# Side-chain swaps in a minibinder against a DUF1064 domain-containing protein

Target, a DUF1064 domain-containing protein from Eubacteriales (possibly one domain of it): LYFLQKAGDIKNLRTQVAFMLIPEQRETSHELYKAGPHKGEKKPGKLLERKCEYIADFVYLDKSGELVVEDAKGMHTKEYLIKRKLMLYMHKIRVVEV

Starting minibinder, 81 residues: HSKKLKLYIKSFIEIVKIFYNRTKDGIKSQIKRIKDLKTGKIPGGSKESIEKAIKKLINYIIKIINRIIIHFLAKVIQLNQ

Backbone model:
């Protein structure tokens, strides 16, 4: 059956997989906690920007063993288009659109 | 048997939700465009162009259904390993 053959080309299927594009960015901190459970540990700096991730709809290995990152995209938002570019630049992964 | 069936149903629902959420607005928009072409609210509503638009939308929906089936079967195979 056609569908069983095509399903056999998909190995290790995962859904809603996060890829880090830009980690959170904080100010440098030199202060240490002076009390409490973290005493002596470096305090985190002020949060400047939250992390930026691409959440892929499907991630799997094809029959050749190559990683496929698949997006079930019906409509291209500006946000998606930027993230697609970052996926290629940061991870060298060309997102496959269905 | 009951645990496996619950896993299959959960996997099917998850995959369907992903495709639905990603495609629903585009499908709704195309249905509205076809209706507006038929009623004359927008120009370009020749019988030929309307039939082409309907066929394109139907083929797109069939493609989505096929991808749902393929991904679900891949998950079922994976769960049985």
């Amino acid at each position: 059956l056609y569908f069983l053959q095509k399903a056999g080309d998909i190995k290790n299927l995962r859904t809603q997989v996060a890829f880090m594009l830009i980690p959170e960015q904080r100010e440098t901190s030199h202060e240490l906690y002076k009390a409490g459970p973290h005493k002596g540990e470096k305090k985190p700096g002020k949060l400047l920007e939250r992390k930026c991730e691409y959440i892929a709809d499907f991630v799997y290995l094809d029959k050749s063993g190559e990683l496929v990152v698949e997006d079930a995209k019906g409509m291209h938002t500006k946000e998606y288009l930027i993230k697609r570019k970052l996926m290629l630049y940061m991870h060298k992964i060309r997102v496959v659109e269905v | 048997h009951s645990k496996k069936l619950k896993l299959y149903i959960k996997s099917f629902i998850e995959i369907v939700k992903i495709f639905y959420n990603r495609t629903k607005d585009g499908i709704k928009s195309q249905i509205k465009r076809i209706k507006d072409l038929k009623t004359g609210k927008i120009p370009g509503g020749s019988k030929e162009s309307i039939e082409k638009a309907i066929k394109k939308l139907i083929n797109y929906i069939i493609k989505i259904i096929n991808r749902i089936i393929i991904h679900f079967l891949a998950k079922v195979i994976q769960l049985n390993q």

Two binder helices covered the site. Helix 1 lay against the target's strand residues Thr15, Gln16, Asp57, Phe58, Asp71 and Ala72 and reached its loop at Lys73 to Met75. Helix 2 met the target helix bearing Phe3, Lys6 and Ala7, along with target loop residues Ile10, Asn12 and Leu13 and strand residues Phe58 and Glu70.

Every structure and binding outcome here was computed, and nothing was measured. Each mutant was built on and compared with the parent sequence, meaning the best design up to that point.

## Mutant 1: p.Tyr60Lys and p.Lys75Gln

Both swaps were in helix 2, where Tyr60 had grazed target Lys73 and Gly74, and Lys75 had just reached target Leu13. With these swaps, affinity for the target was predicted to decrease sharply. The mutant had no reliable bound pose and was dropped. Such faint original contacts did not explain so large a loss.

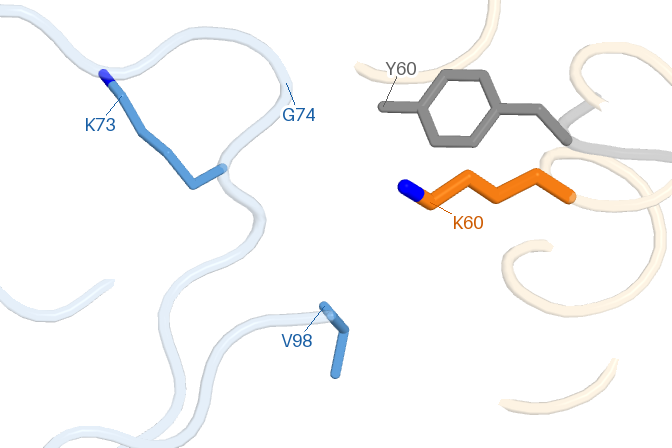
Swap p.Tyr60Lys overlaid on the parent pose, with the old side chain in gray, the new one in orange, and target Lys73, Gly74 and Val98 in blue. Here and below, any dashes link polar atoms that lie close in one sampled model; a bond that most other predictions lack is treated as absent in the text.

## Mutant 2: p.Asp25Pro and p.Ile77Lys

Asp25 in helix 1 had brushed target Met75, and Ile77 in helix 2 had brushed target Ala7. Computationally, the binder carrying both swaps bound comparably to the parent sequence, which was retained. Pro25 kept the faint contact, while Lys77 came near the like charge of target Lys11. Both positions probably lay too far toward the rim to matter much.

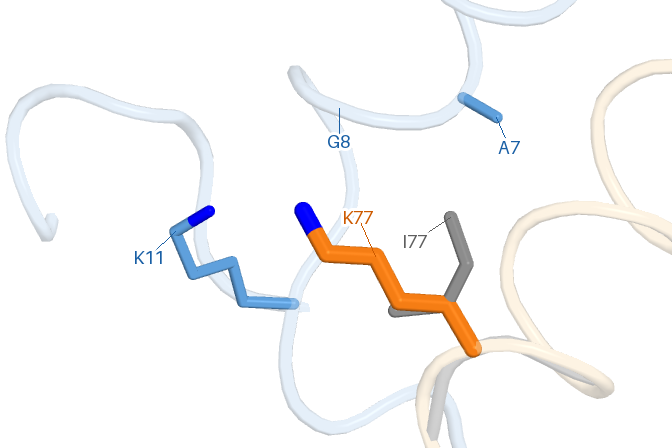
Swap p.Ile77Lys beside target Ala7, Gly8 and Lys11.

## Mutant 3: p.Ile70Tyr and p.Ala74Phe

In helix 2, Ile70 had rested against target Phe3 and Lys6, and Ala74 against target Ala7 and Ile10. With both aromatics engineered in, the target was expected to find the binder a far looser partner. No convincing complex formed in the model, and the pair was discarded. The rings may have crowded the closely apposed helices, though neither could be blamed alone.

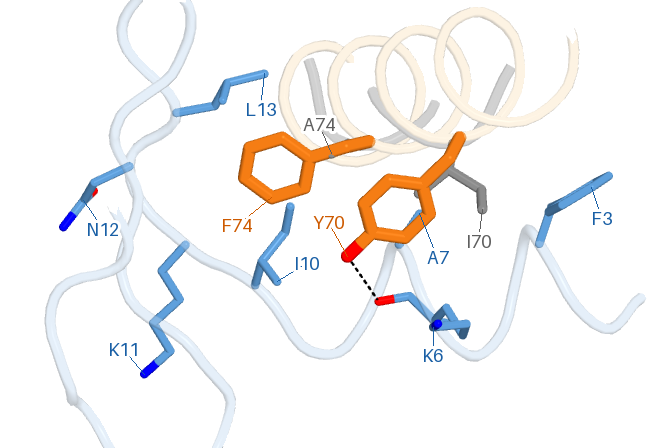
Swaps p.Ile70Tyr and p.Ala74Phe with target Phe3, Lys6, Ala7 and Ile10.

## Mutant 4: p.Arg67Trp and p.Ile70Val

Arg67 in helix 2 had formed a salt bridge with target Glu70, and binder Ile70 had leaned on target Phe3 and Lys6. The pair was scored, and the predicted verdict was a large loss. The binder could not be placed with confidence, so the parent sequence stood. Trading a salt bridge for a bulky ring, trimming a packing side chain, or both could have been responsible.

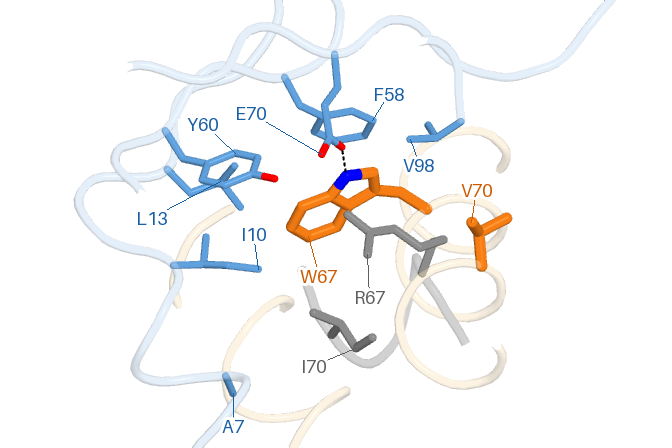
Swaps p.Arg67Trp and p.Ile70Val among target Ala7, Ile10, Leu13, Phe58, Glu70 and Val98.

## Mutant 5: p.Ile70Phe and p.Leu73Ala

Ile70 and Leu73, a turn apart on helix 2, had shared target Phe3, with Ile70 also touching target Lys6. After these swaps, predicted affinity decreased, and neither was kept.

Phe70 contacted target Phe3, Lys6, Ala7 and Ile10, and binder Gln78 gained packing against target Leu13. However, Ala73 only skimmed target Leu4 and Ala7, and binder Ile69 lost its hold on target Phe3. The thinner hydrophobic cover around that ring probably outweighed the added contacts.

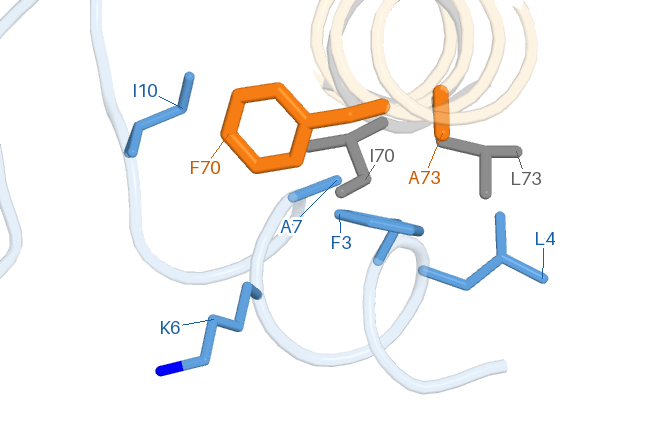
Swaps p.Ile70Phe and p.Leu73Ala with target Phe3, Leu4, Lys6, Ala7 and Ile10.

## Mutant 6: p.Arg22Lys and p.Asn66Lys

Arg22 in helix 1 had formed salt bridges with target Asp57 and Asp71 and lain against target Asp57 and Ala72. It had also sat near the positive charge of target Lys73 and shared a backbone hydrogen bond with target Gly74. Asn66 in helix 2 had touched target Phe3. Computationally, this mutant bound more favorably than the parent sequence and replaced it.

Lys22 kept the salt bridges and packing, while the close approach to target Lys73 and the backbone bond both disappeared. Lys66 still lay on target Phe3. Reduced repulsion at binder position 22 may have helped, as may a longer aliphatic stem at 66, but the two effects were not separated.

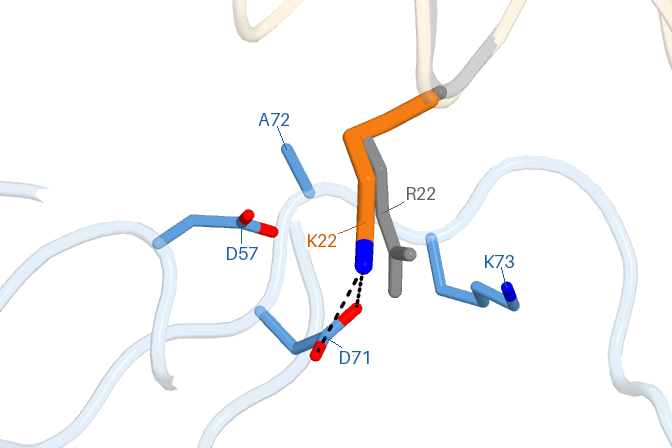
Swap p.Arg22Lys with target Asp57, Asp71, Ala72 and Lys73.

## Mutant 7: p.Phe19Asn and p.Gly26Ala

In helix 1, Phe19 had pressed against target Phe58 and Ala72, and Gly26 had lightly touched target Met75. Once these swaps were built in, the modelled binder was a much looser partner. It found no dependable pose and was set aside. A small polar amide was probably a poor substitute for a ring on this hydrophobic patch, although Ala26 may have contributed.

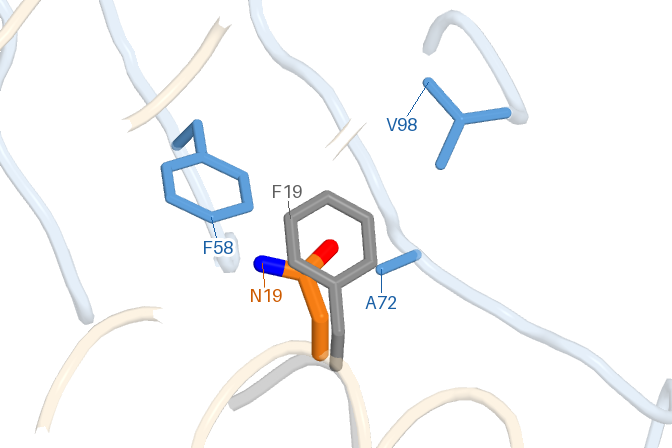
Swap p.Phe19Asn overlaid on the parent pose, with target Phe58, Ala72 and Val98.

## Mutant 8: p.Ser29Ala and p.Ala74Leu

Ser29 in helix 1 had rested on target Met75, and Ala74 in helix 2 on target Ala7 and Ile10. Scoring the pair gave a computed verdict of a heavy loss. The bound arrangement was uncertain, and the parent sequence stayed. As in mutant 3, a larger side chain at binder position 74 may not have fitted, though the serine's removal could also have mattered.

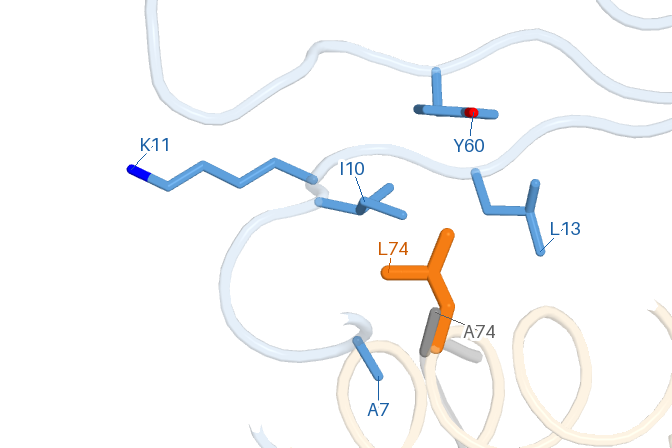
Swap p.Ala74Leu near target Ala7, Ile10, Lys11 and Leu13.

## Mutant 9: p.Phe19Tyr and p.Tyr60Arg

Binder Phe19 had covered target Phe58 and Ala72, while binder Tyr60 had skirted target Lys73 and Gly74. With this pair, affinity was expected to fall steeply. No trustworthy pose emerged, and both swaps were rejected. Burying a hydroxyl without a partner is costly, so even tyrosine may have been too polar at binder position 19, but an effect of Arg60 could not be excluded.

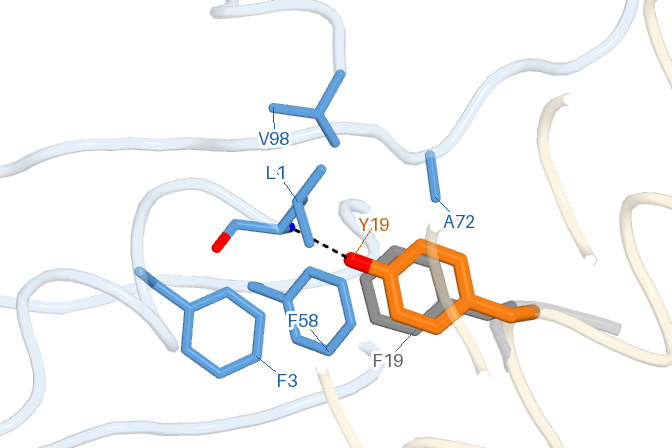
Swap p.Phe19Tyr with target Phe3, Phe58, Ala72 and Val98.

## Mutant 10: p.Lys22Asn and p.Tyr60Thr

Binder Lys22 had bridged target Asp57 and Asp71 and touched target Ala72, whereas binder Tyr60 had only grazed target Lys73 and Gly74. In the calculation, the mutant bound less favorably than the parent sequence and was not kept.

Asn22 hydrogen-bonded to target Asp57 and Lys73, stayed against target Ala72 and restored the backbone bond to target Gly74. Thr60 made no lasting contact. Neutral hydrogen bonds apparently did not make up for the lost salt bridges.

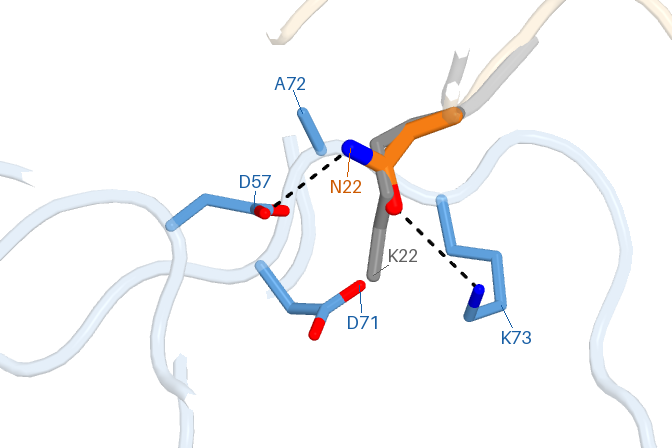
Swap p.Lys22Asn with target Asp57, Asp71, Ala72 and Lys73.

## Mutant 11: p.Tyr60Lys and p.Arg67Leu

On helix 2, Tyr60 had brushed target Lys73 and Gly74, and Arg67 had paired with the charge of target Glu70. With these swaps engineered in, the target was predicted to find the binder a tighter partner. This mutant became the parent sequence.

Leu67 gave up the salt bridge and settled against target Val98, while Lys60 had no steady partner. Binder Lys75 gained a hydrogen bond to the backbone of target Leu13. The new hydrophobic contact plausibly drove the gain, though it was not tested alone. Because p.Tyr60Lys was tolerated here, the loss in mutant 1 may have come from p.Lys75Gln or from the different sequence background.

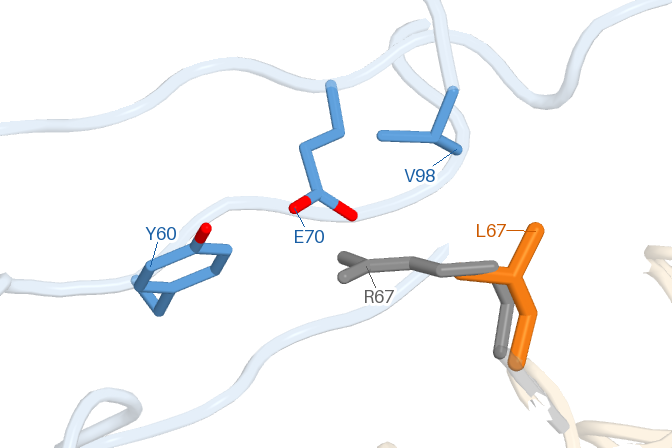
Swap p.Arg67Leu with the target's Tyr60, Glu70 and Val98.

## Mutant 12: p.Ile15Met and p.Phe19Leu

Ile15 and Phe19 in helix 1 had both contacted target Phe58, and Phe19 had also reached target Ala72. The pair was scored as a large predicted loss and dropped.

Met15 touched target Thr15 and Phe58, but Leu19 held no stable contact. Binder Glu14 and Ile18 lost packing against target Thr15, as did binder Lys22 against target Asp57. Binder Leu67, His71 and Leu73 picked up target Phe58, Ile10 and Leu4, respectively. This suggested that helix 1 had loosened, perhaps for want of the ring, and that helix 2 could not compensate.

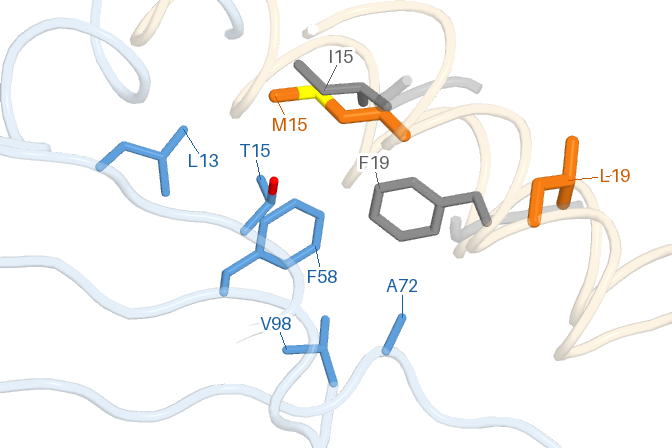
Swaps p.Ile15Met and p.Phe19Leu with target Leu13, Thr15, Phe58, Ala72 and Val98.

## Mutant 13: p.Lys75Arg and p.Ile77Lys

Near the end of helix 2, Lys75 had hydrogen-bonded to the backbone of target Leu13, and Ile77 had skimmed target Ala7. With both swaps, predicted affinity stayed about the same, and the parent sequence was retained. Arg75 made the same bond, and Lys77 only brushed target Ala7 and Gly8. Either basic side chain seemed able to serve as the donor at binder position 75.

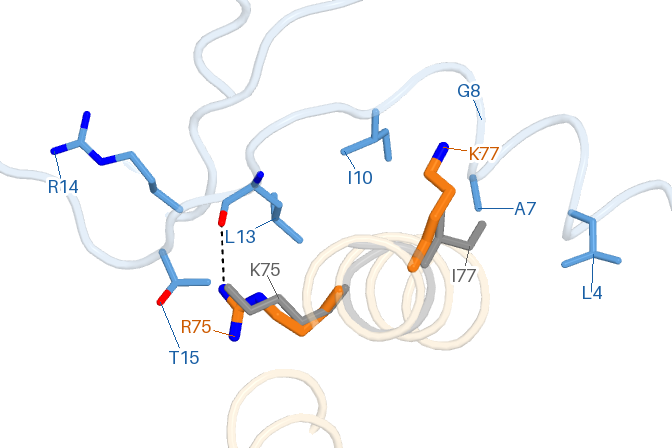
Swaps p.Lys75Arg and p.Ile77Lys near target Ala7, Gly8, Ile10 and Leu13.

## Mutant 14: p.Ser29Phe and p.Lys75Arg

In this parent sequence, Ser29 of helix 1 had no persistent target contact, while binder Lys75 held the backbone of target Leu13. Computationally, the mutant bound on a par with the parent sequence and was not adopted. Arg75 preserved the bond, and Phe29 just reached target Met75, probably burying too little surface to help.

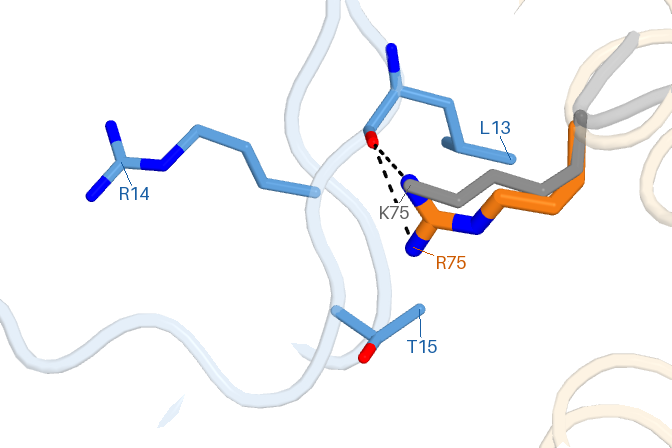
Swap p.Lys75Arg with target Leu13, Arg14 and Thr15.

## Mutant 15: p.Phe19Leu and p.Ala74Leu

Binder Phe19 had sat on target Phe58 and Ala72, and binder Ala74 against target Ala7 and Ile10. With both leucines built in, the binder was expected to be a far looser partner. It lacked a credible pose and was discarded. Each swap had already appeared in a large predicted loss, consistent with missing aromatic packing at one site and crowding at the other.

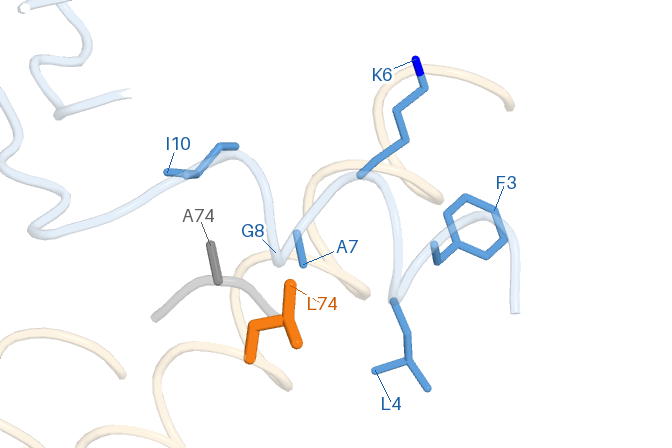
Swap p.Ala74Leu overlaid on the parent pose, with target Phe3, Lys6, Ala7 and Ile10.

## Mutant 16: p.Ile15Thr and p.Lys22Leu

In helix 1, Ile15 had touched target Phe58, and Lys22 had paired with target Asp57 and Asp71 while resting on target Ala72. The computed verdict on these swaps was a severe loss. No well-defined complex resulted, and the parent sequence stood. Leucine could not balance the two carboxylates, and threonine offered less hydrophobic surface, so either may have been the cause.

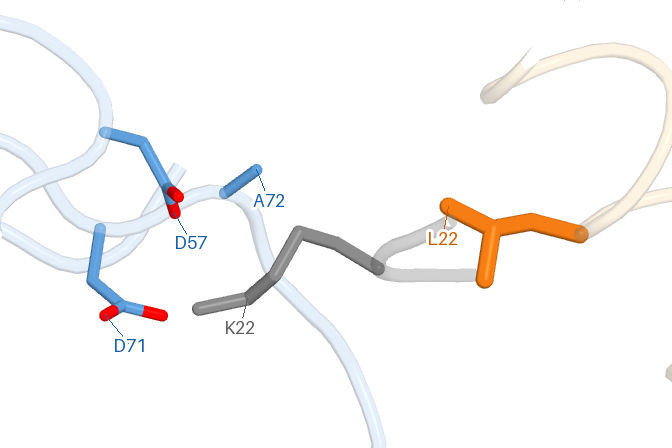
Swap p.Lys22Leu overlaid on the parent pose, with target Asp57, Asp71 and Ala72.

## Mutant 17: p.Asp25Pro and p.Lys75Arg

Binder Asp25 had grazed target Met75, and binder Lys75 had bonded to the backbone of target Leu13. With this pair, affinity was predicted to stay roughly level, and neither swap was carried forward. Pro25 and Arg75 reproduced the old contacts. Proline often disturbs a helix, but no cost was evident here or in mutant 2.

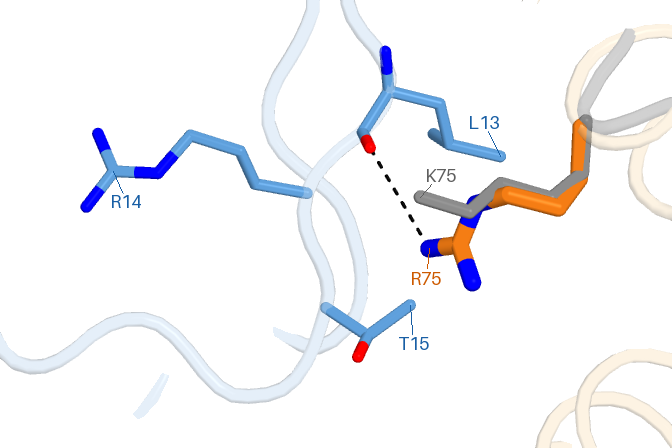
Swap p.Lys75Arg beside target Leu13, Arg14 and Thr15.

## Mutant 18: p.Ile18Trp and p.Gly26Val

In helix 1, Ile18 had nestled among target Thr15, Gln16, Asp57 and Phe58, and Gly26 had brushed target Met75. Scoring returned a large predicted loss. The binder could not be reliably positioned, and the pair was rejected. Tryptophan was probably too large for that enclosed spot, although added bulk at binder position 26 had also accompanied the loss in mutant 7.

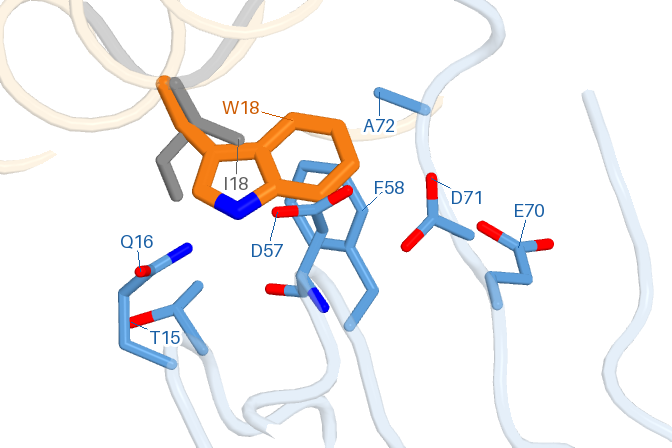
Swap p.Ile18Trp overlaid on the parent pose, with target Thr15, Gln16, Asp57 and Phe58.

## The final design

Mutant 11 was the best design overall, carrying p.Arg22Lys, p.Tyr60Lys, p.Asn66Lys and p.Arg67Leu. It was predicted to bind far better than the starting design, and its interface was modelled with confidence.

Final sequence: HSKKLKLYIKSFIEIVKIFYNKTKDGIKSQIKRIKDLKTGKIPGGSKESIEKAIKKLINKIIKIIKLIIIHFLAKVIQLNQ

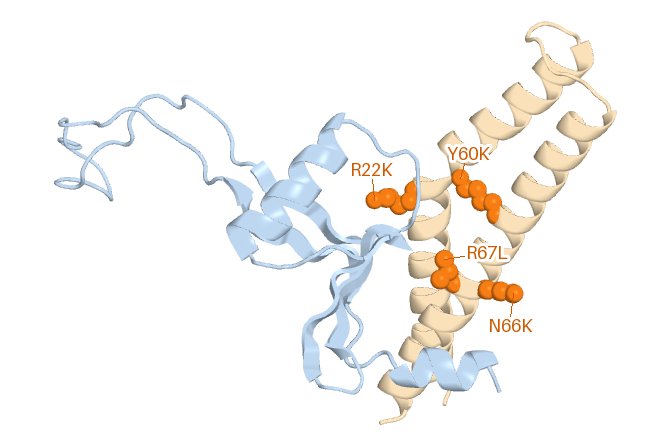
The whole final complex, with the target in pale blue, the binder in pale orange, and the side chains that differ from the start as orange spheres.

## What this target wants from a binder

On helix 1, the predictions favored hydrophobic Ile15, Ile18 and Phe19 around target Phe58, and a positive charge at position 22 to pair with target Asp57 and Asp71. Lysine supplied that charge in the best design.

On helix 2, they favored Lys66, Ile69, Ile70 and Leu73 around target Phe3, Leu67 against target Val98, and a small Ala74 facing target Ala7 and Ile10. Lysine or arginine served at binder position 75 as a donor to the backbone of target Leu13. Binder Glu14, His71 and Gln78 made hydrogen bonds in both the starting and final designs but were never varied.

The predictions went against mutants that replaced binder Phe19, removed the charge at 22, enlarged 18, 26 or 74, or disturbed Ile70 and Leu73. Rim swaps such as p.Asp25Pro, p.Ser29Phe and p.Ile77Lys made little difference. Because all swaps came in pairs, these single-position preferences remained inferences.